# Redesigning a nanobody interface on an NTF2-family protein

## Target and site

The target is a nuclear transport factor 2 family protein from Propionibacteriales; the sequence shown may be one domain of it. The binder is a nanobody, and both chains are numbered sequentially as shown.

Target sequence: MEAAVNKQAAINGYAAFSAMDPEAAMKDISDSILWVVGGNNLLTGEYVGKQAVGDLWMKIVEKGFKTTPREFIAEGDKVVVLCDTELDGELGQTADVLSYDAEGKLVRFDTFGDEAVLDRVFPI

Starting nanobody: QVQLVESGGGLVQVGGSLRLSCVVSGSLSSFYYIGWYRQAPGKRREMVADITLDDELIYAGSVKGRFTISRDNAKKTSYLQMNNVKPEDTGVYYCRLFNFRSYWGQGTQVTVSS

Predicted starting complex, target first:
């Protein structure tokens, strides 16, 4: 979709997540979403579809995950979100890369900067 | 609002069986875990069993092989089948629904006697 539309969808999604409303946070996410988790930990891998992503979200929220977006940068079909994070009491920062389809639905999510924290909180 | 009501607790002899039920009512998100926790006297509440969004079953090591969690979506009910119970299984059993927030039932007492 248009970059401004994609940016607003991202803003709404992060706000809903912070409000502890997973149904609202899923509103603009595609049924074919690919959510990628890096690192070498129990969560590392690819999560396809809303149920797999929801399971991922439940696991990190149970460990106290919080994310506060500082800046949304939209161009073309992508939005980059710069975030301050907390997980299991450990503070961090991420750059999240969100890719949207022509209908304005999130089809891919990549996070950078969280691998060391994830490896410590979800050790193999 | 989501409400959870546990039933089926009571007195059971060592080696016996007991089935707990948890009925969920109210407005329900499609994104939730449903599970069972327990609290023995003087101890912290601990996870017993959980059902994830994709129906993965998770058990505490102390109950694996003896307890079975299941659900009936049509009845909005979760079950905990407790077999071969031991004295350490004594405690208050709580149903939990988790969708970023935890919702708890009032608990049902299970007492294992020799």
């Amino acid at each position: 979709m248009e970059a401004a539309v994609n940016k607003q969808a991202a803003i709404n999604g992060y706000a809903a997540f912070s409000a502890m409303d997973p149904e609202a946070a899923m509103k603009d996410i595609s049924d074919s979403i690919l959510w990628v988790v890096g690192g070498n930990n129990l969560l590392t891998g690819e999560y396809v579809g809303k149920q797999a992503v929801g399971d991922l979200w439940m696991k990190i929220v149970e460990k106290g995950f919080k994310t506060t977006p500082r800046e949304f940068i939209a161009e073309g079909d992508k939005v980059v979100v710069l975030c301050d994070t907390e997980l299991d009491g450990e503070l961090g920062q991420t750059a999240d890369v969100l890719s949207y389809d022509a209908e304005g639905k999130l089809v891919r999510f990549d996070t950078f900067g969280d691998e060391a924290v994830l490896d410590r909180v979800f050790p193999i | 609002q989501v409400q959870l009501v546990e039933s089926g607790g009571g007195l059971v002899q060592v080696g016996g069986s007991l089935r707990l039920s948890c009925v969920v009512s109210g407005s329900l998100s499609s994104f939730y875990y449903i599970g069972w926790y327990r609290q023995a006297p003087g101890k912290r509440r601990e996870m017993v069993a959980d059902i994830t969004l994709d129906d993965e079953l998770i058990y505490a090591g102390s109950v694996k092989g003896r307890f079975t969690i299941s659900r009936d979506n049509a009845k909005k009910t979760s079950y905990l089948q407790m077999n071969n119970v031991k004295p350490e299984d004594t405690g208050v059993y709580y149903c939990r629904l988790f969708n970023f927030r935890s919702y708890w039932g009032q608990g049902t007492q299970v007492t294992v006697s020799s």

The site is mostly helical. Its apolar part comprises Phe17, Pro22, Met26, Trp57, Met58 and Val61, with Met20 on an adjoining loop. Acidic residues are interspersed: Asp21, Glu23, Asp55 and Glu62. Lys50 and Gln51 lie on a neighboring stretch. The nanobody approaches with three loops, the first around residues 29 to 33, the second around 53 and 54, and the third from 96 to 101.

All structures and outcomes here are computed, not measured, and whether any design really binds is unknown. Each candidate is compared with the parent sequence, meaning the best design so far.

## S29G + F31W

Both edits fall in the first loop. In the parent sequence, Ser29 makes only marginal contact with target Glu23, while Phe31 lies against Pro22, Glu23, Met26, Lys50 and Gly54. The predicted target affinity of S29G + F31W is higher than that of the parent sequence, and the candidate becomes the new parent. Trp31 keeps most of the phenylalanine's contacts and adds Gln51, while Gly29 remains marginal. Tryptophan's larger aromatic surface probably helps, though the two edits are not separated.

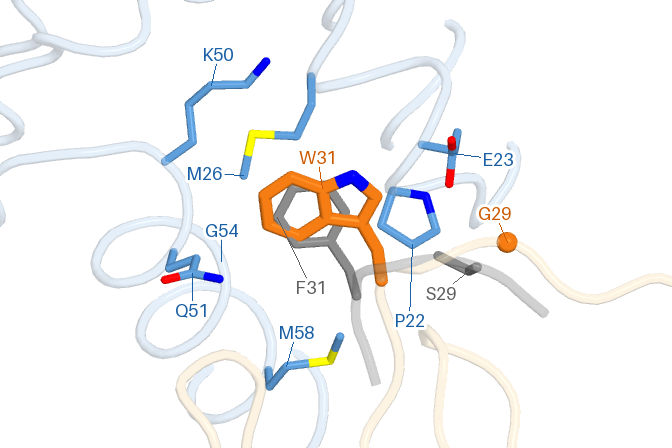
Close-up of S29G + F31W, with the old side chain in gray, the new one in orange and target residues, including Pro22, Glu23, Met26, Lys50 and Gln51, in blue. Throughout, dashed lines are the polar contacts of just the one model drawn; some don't hold up in repeat predictions, and the text doesn't count them.

## F100S + R101T

These edits are neighbors in the third loop. Phe100 is buried among target Phe17, Met20, Pro22, Trp57, Met58 and Val61; the Arg101 side chain hydrogen-bonds to the backbone of Ala19 and rests on Met20. The predicted outcome for binding is a steep decline, and the parent sequence stands. The model does not place either new side chain reliably. Serine and threonine offer far less apolar surface than phenylalanine and lack arginine's charge, a likely but unproven cause.

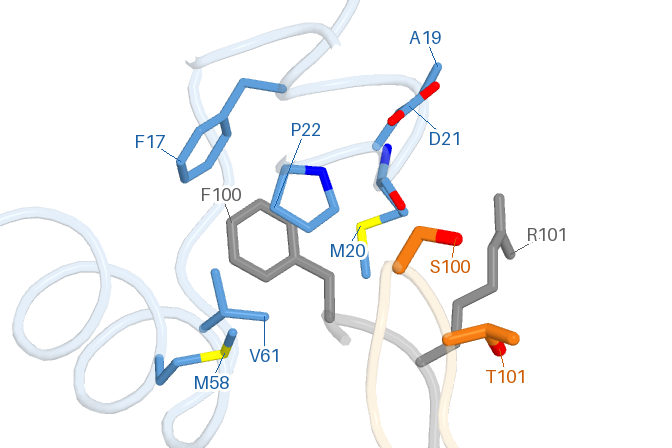
Close-up of F100S + R101T, the variant laid onto the earlier design's pose, with target Phe17, Ala19, Met20, Pro22, Met58 and Val61.

## G29E + L53D

Gly29 grazes target Glu23. Leu53, in the second loop, hydrogen-bonds through its backbone to Gln51 and Asp55 and contacts Gly54, Asp55 and Met58. The binder with G29E + L53D is predicted to underperform the parent sequence by a wide margin, so it is set aside. Glu29 now sits near Asp21 and Asp53 near Asp55, each pairing like charges. Repulsion is the probable reason, and it appears to outweigh new hydrogen bonds from Ser30 and Trp31.

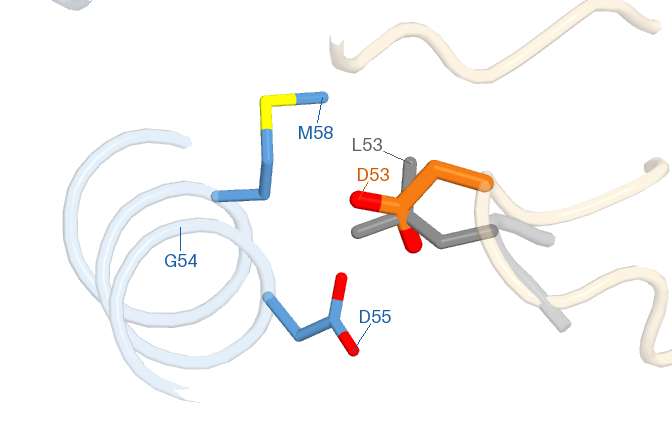
Close-up of L53D, the old binder laid onto the new pose, with target Gly54, Asp55 and Met58.

## L53F + F100M

Leu53 bonds through its backbone to target Gln51 and Asp55 and covers Gly54, Asp55 and Met58. Phe100 fills the apolar patch from Phe17 to Val61. In the modelling, L53F + F100M appears to compromise binding severely, and the parent sequence is kept. Phe53 holds its side-chain contacts but loses both backbone bonds; Met100 loses only Trp57. Those losses may contribute, but they look modest beside so large a predicted drop.

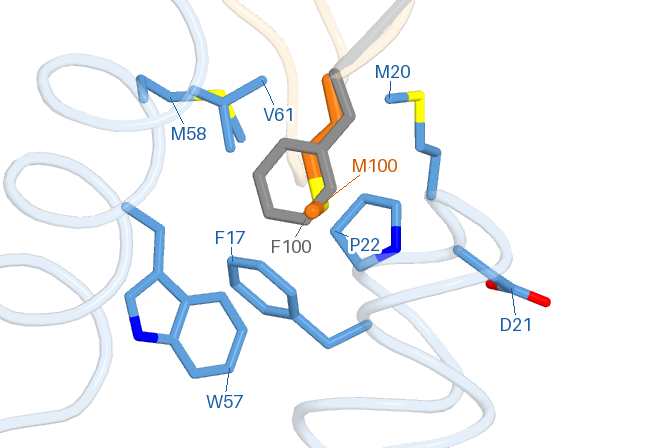
Close-up of F100M, with target Phe17, Met20, Pro22, Trp57, Met58 and Val61.

## S30M + N99V

Ser30 hydrogen-bonds to target Glu23 through its backbone. Asn99 makes only slight contact with Met20, Pro22 and Met58. For S30M + N99V, the model expects binding to fall sharply, and the parent sequence is unchanged. Neither replacement settles into a trustworthy position. Methionine places an apolar side chain beside a charged glutamate, which may be unfavorable, but the contacts themselves do not explain the result.

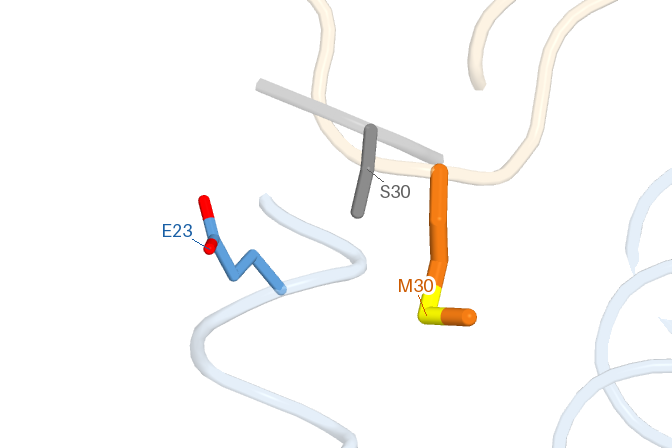
Close-up of S30M, with target Glu23.

## G29M + R101Y

Gly29 has little contact beyond a light touch on target Glu23. Arg101 reaches the backbone of Ala19 with a side-chain hydrogen bond and lies along Met20. The predicted target affinity of G29M + R101Y is far lower than that of the parent sequence, which stays in place. The modelled pose is too uncertain to assign new contacts. Tyrosine has neither arginine's charge nor its long, flexible chain, so the Ala19 and Met20 contacts may be hard to replace.

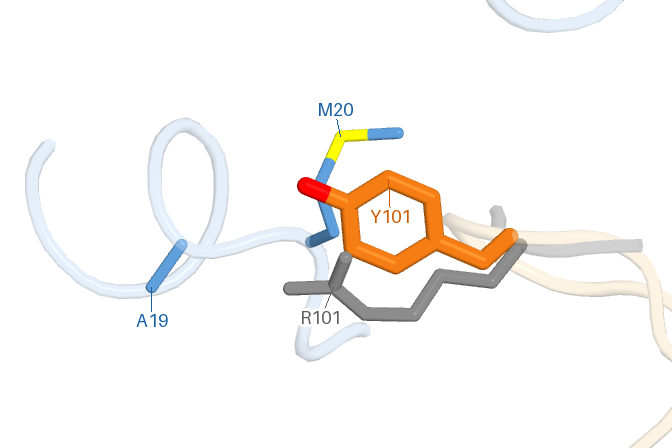
Close-up of R101Y, the variant laid onto the earlier design's pose, with target Ala19 and Met20.

## W31F + F98L

Trp31 covers target Pro22, Glu23, Met26, Lys50 and Gln51; Phe98 contacts Met58 and Val61. The predicted outcome for binding is a large decline, and the edits are not carried forward. Phe31 loses Gln51 but gains a backbone hydrogen bond to Glu23, while Leu98 loses Val61. Elsewhere, the salt bridge between the binder's Arg96 and target Glu62 disappears. Both new side chains are smaller, so a looser fit is a reasonable inference.

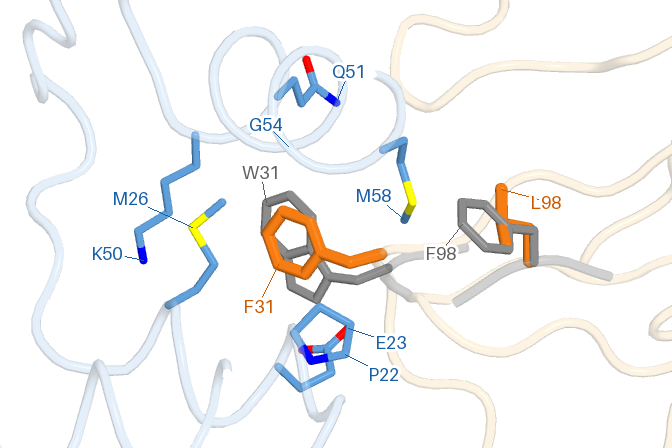
Close-up of W31F + F98L, with target Pro22, Glu23, Met26, Lys50, Gln51 and Met58.

## Y33F + L53Y

The Tyr33 side chain hydrogen-bonds to target Asp55 and also contacts Met58. Leu53 bonds to Gln51 and Asp55 through its backbone and lies against Gly54, Asp55 and Met58. The binder with Y33F + L53Y is predicted to fall far short of the parent sequence, which remains the reference. No dependable contacts can be read for either new residue. Tyrosine is bulkier and more polar than leucine, so position 53 may accommodate it poorly.

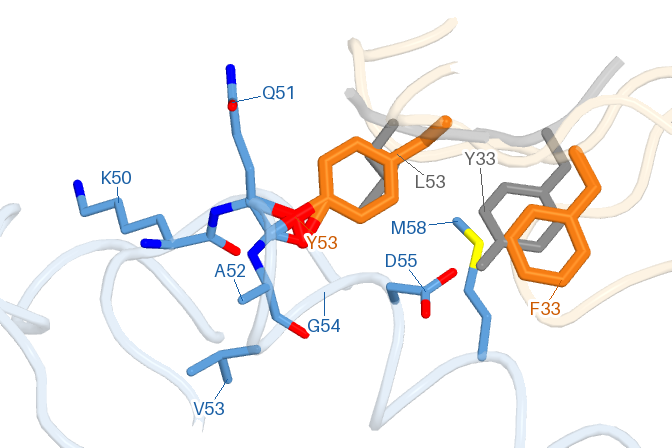
Close-up of Y33F + L53Y, with target Gln51, Gly54, Asp55 and Met58.

## F98L + R101S

Phe98 touches target Met58 and Val61, and Arg101 makes its side-chain hydrogen bond to the Ala19 backbone while resting on Met20. In the modelling, F98L + R101S appears to weaken binding drastically, so the parent sequence is retained. The new side chains have no well-defined placement. Serine is much shorter than arginine and uncharged, and leucine lacks phenylalanine's aromatic ring; either change could matter.

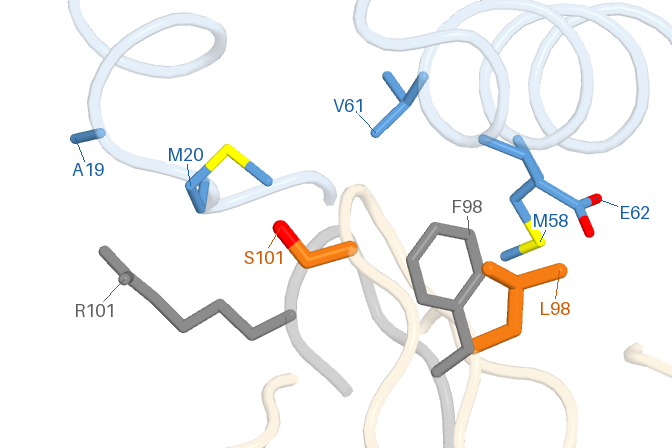
Close-up of F98L + R101S, with target Ala19, Met20, Met58, Val61 and Glu62.

## W31M + L53F

Trp31 spans target Pro22, Glu23, Met26, Lys50 and Gln51. Leu53 combines backbone hydrogen bonds to Gln51 and Asp55 with contacts to Gly54, Asp55 and Met58. For W31M + L53F, the model expects binding to fall steeply, and the parent sequence holds. Met31 gives up Lys50 and Gln51 but gains Met58 and a backbone bond to Glu23. Phe53 loses its backbone bonds and Met58. Losing tryptophan's broad aromatic surface may be part of the cause.

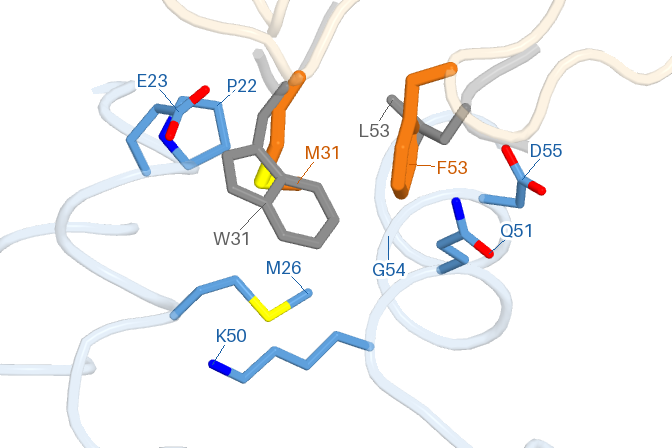
Close-up of W31M + L53F, with target Pro22, Glu23, Met26, Lys50, Gln51, Gly54 and Asp55.

## G29N + F98Y

Gly29 is at the edge of the interface, near target Glu23, while Phe98 contacts Met58 and Val61. The predicted target affinity of G29N + F98Y is much lower than that of the parent sequence, which is kept. The model commits to no clear position for Asn29 or Tyr98. Tyrosine adds a polar hydroxyl where the neighbors are apolar, a possible penalty that the contacts cannot confirm.

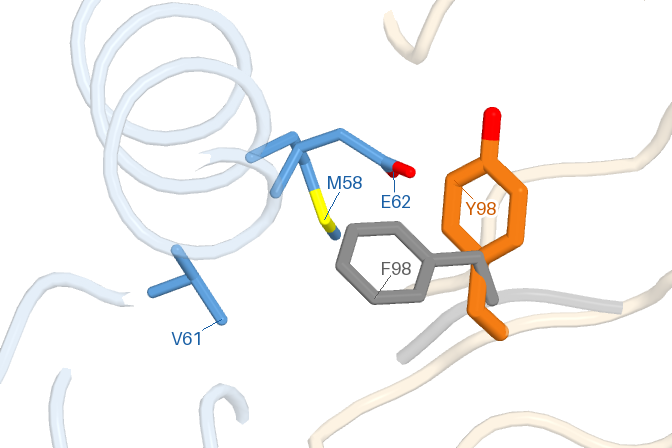
Close-up of F98Y, the variant laid onto the earlier design's pose, with target Met58, Val61 and Glu62.

## Y33L + D54S

Tyr33 hydrogen-bonds to target Asp55 and contacts Met58. Asp54, in the second loop, sits close to Asp55, which carries the same negative charge. The predicted outcome for binding is an improvement, and Y33L + D54S becomes the new parent. Leu33 keeps Met58 but not the bond to Asp55; Ser54 bonds to Asp55 through both backbone and side chain. Relief of charge repulsion is a plausible reason, though the pair was modelled only together.

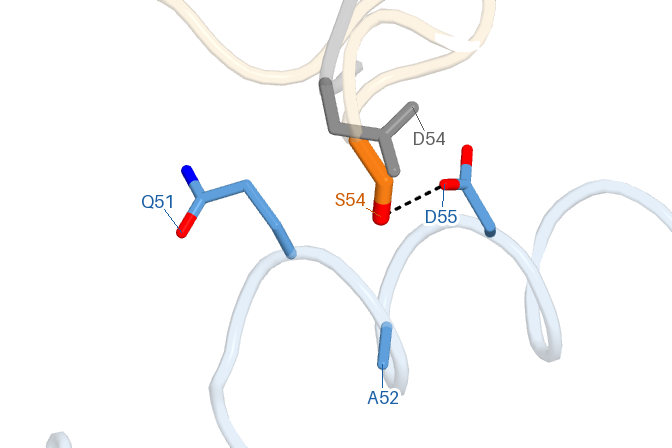
Close-up of D54S, with target Gln51, Ala52 and Asp55.

## S30H + F100Y

Ser30 offers a backbone hydrogen bond to target Glu23. Phe100 occupies the patch formed by Phe17, Met20, Pro22, Trp57, Met58 and Val61. The binder with S30H + F100Y is predicted to do far worse than the parent sequence, so neither edit is adopted. Contacts for His30 and Tyr100 remain unresolved. Tyrosine's added hydroxyl may be costly in such apolar surroundings.

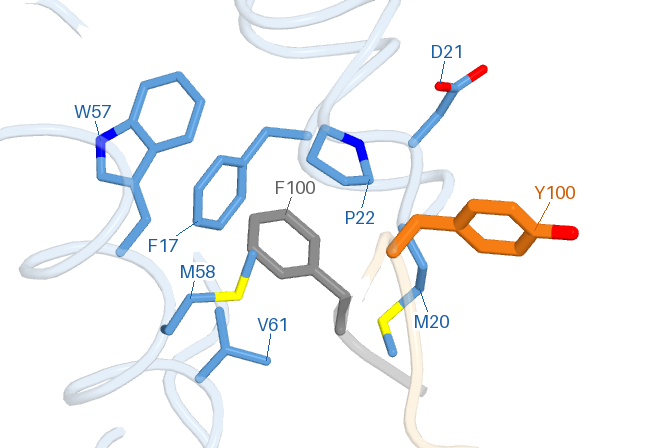
Close-up of F100Y, the variant laid onto the earlier design's pose, with target Phe17, Met20, Pro22, Trp57, Met58 and Val61.

## L33G + F100H

Leu33 contacts target Met58, and Phe100 is enclosed by the apolar patch around Trp57 and Met58. In the modelling, L33G + F100H appears to damage binding badly, and the parent sequence is untouched. The predicted pose gives no firm contacts for either replacement. Glycine removes the side chain facing Met58, and histidine is more polar than phenylalanine, so lost apolar contact is a likely contributor.

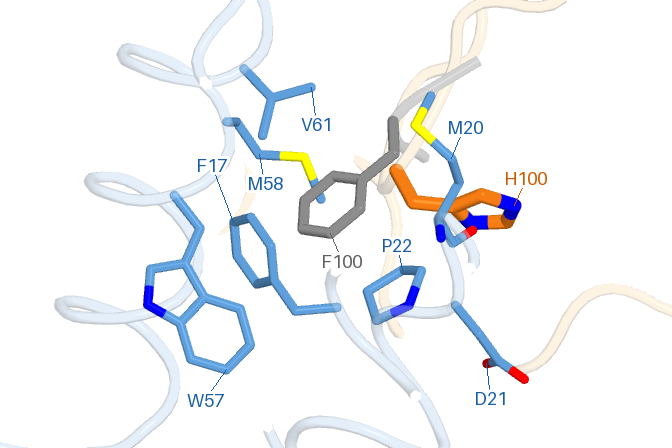
Close-up of F100H, the variant laid onto the earlier design's pose, with target Phe17, Met20, Pro22, Trp57, Met58 and Val61.

## F100W + R101Q

Phe100 contacts target Phe17, Met20, Pro22, Trp57, Met58 and Val61, beside Arg101 with its hydrogen bond to the Ala19 backbone and its contact with Met20. For F100W + R101Q, the model expects a clear fall in binding, and the parent sequence stays. Trp100 keeps every phenylalanine contact and adds Asp21, but Gln101 has no steady contact and Phe98 loses Val61. The loss of arginine's contacts may therefore weigh more here, though the edits are not isolated.

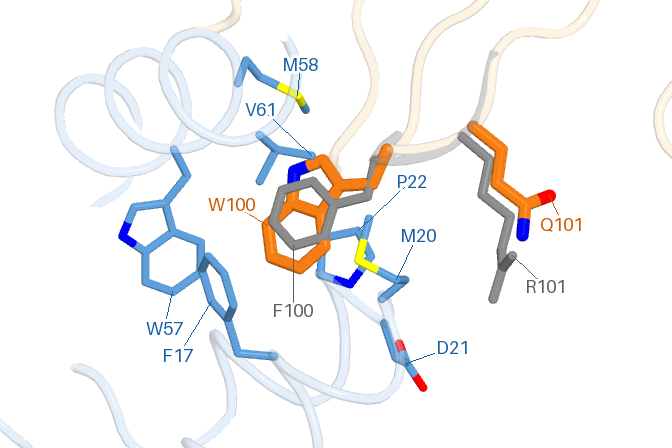
Close-up of F100W + R101Q, with target Phe17, Met20, Asp21, Pro22, Trp57, Met58 and Val61.

## G29Y + F100T

Gly29 only skims target Glu23; Phe100 is packed in among Phe17, Met20, Pro22, Trp57, Met58 and Val61. The predicted target affinity of G29Y + F100T is far below that of the parent sequence, which remains in force. Neither new side chain can be placed with confidence. Threonine is small and partly polar, so it probably cannot replace phenylalanine's apolar coverage.

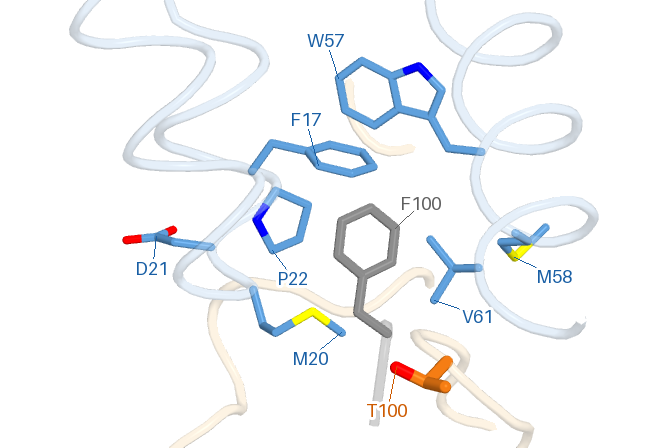
Close-up of F100T, with target Phe17, Met20, Pro22, Trp57, Met58 and Val61.

## F98L + R101W

Phe98 meets target Met58 and Val61, and Arg101 holds the Ala19 backbone and lies on Met20. The predicted outcome for binding is a severe decline, leaving the parent sequence as it was. The model leaves the positions of Leu98 and Trp101 open. Tryptophan is large but uncharged and more rigid than arginine, which may make the original contacts difficult to recover.

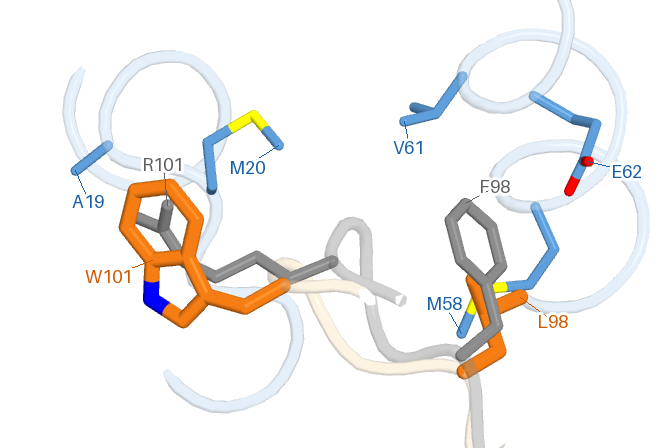
Close-up of F98L + R101W, the variant laid onto the earlier design's pose, with target Ala19, Met20, Met58, Val61 and Glu62.

## N99F + R101W

Asn99 makes faint contact with target Met20, Pro22 and Met58, two positions from Arg101 and its Ala19 and Met20 contacts. The binder with N99F + R101W is predicted to underperform the parent sequence heavily, and it is not carried forward. No reliable new contacts emerge. Two bulky aromatic residues replace polar ones, so crowding in the loop is possible, but the model does not show it directly.

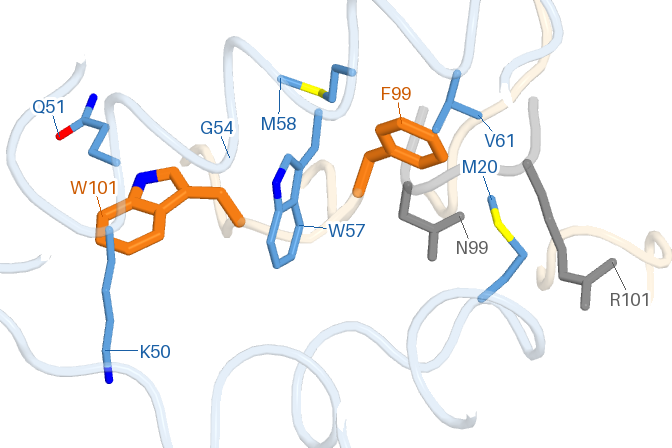
Close-up of N99F + R101W, with target Met20, Gln51, Trp57, Met58 and Val61.

## S30N + F100S

Ser30 contributes its backbone hydrogen bond to target Glu23, and Phe100 its broad contact with the patch from Phe17 to Val61. In the modelling, S30N + F100S appears to reduce binding greatly, and the parent sequence is retained. The placement of both new residues is uncertain. Serine's small, polar side chain cannot cover the apolar surface that phenylalanine does, the likeliest reason available.

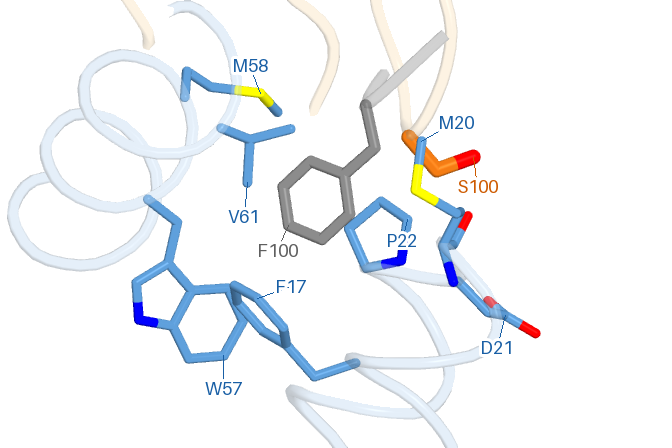
Close-up of F100S, the variant laid onto the earlier design's pose, with target Phe17, Met20, Pro22, Trp57, Met58 and Val61.

## Overall best design

The best design combines S29G, F31W, Y33L and D54S. Its predicted affinity is far higher than that of the starting nanobody, and its interface is modelled with confidence.

Final nanobody: QVQLVESGGGLVQVGGSLRLSCVVSGSLGSWYLIGWYRQAPGKRREMVADITLSDELIYAGSVKGRFTISRDNAKKTSYLQMNNVKPEDTGVYYCRLFNFRSYWGQGTQVTVSS

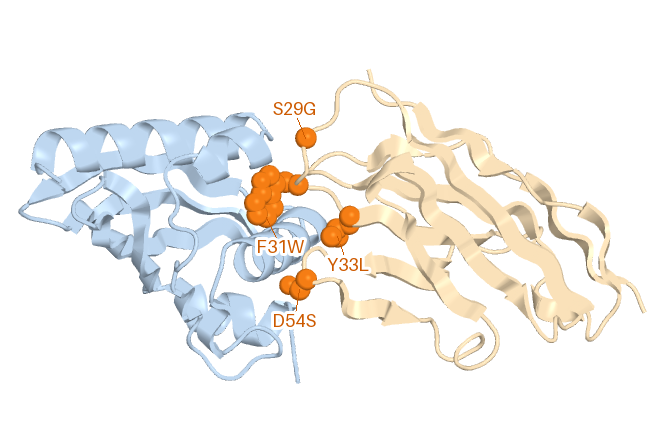
The whole final complex, with the target in pale blue, the binder in pale orange and the side chains that differ from the start as orange spheres.

## What this target wants from a binder

The predictions favor an apolar, aromatic core flanked by residues that respect the target's negative charge. At position 100, phenylalanine fills the patch around Phe17, Trp57 and Met58. Every replacement there scores lower in prediction, whether small, polar, flexible or larger, though always alongside a second edit. Phenylalanine is also favored at 98, against Met58 and Val61; leucine and tyrosine fare worse, again only in pairs.

At position 31, tryptophan is favored for its reach across Pro22, Met26, Lys50 and Gln51. Leucine suits position 53, where aspartate, phenylalanine and tyrosine all appear in weaker candidates. Position 33 seems more tolerant: both tyrosine and leucine occur in leading designs, each touching Met58.

Near Asp55, the predictions favor a small, neutral hydrogen-bonding residue such as Ser54 and disfavor added acids. The same caution applies near Asp21. Arginine is favored at 101, where none of the five residues tried in its place does as well, although no edit there was isolated. Arg96 was never varied, but its salt bridge with Glu62 is a sensible feature to keep. Positions 29, 30 and 99 touch the target lightly through their side chains, yet candidates with changes there also decline once Gly29 is in place. Their paired edits leave the cause open, so light contact should not be read as freedom to mutate.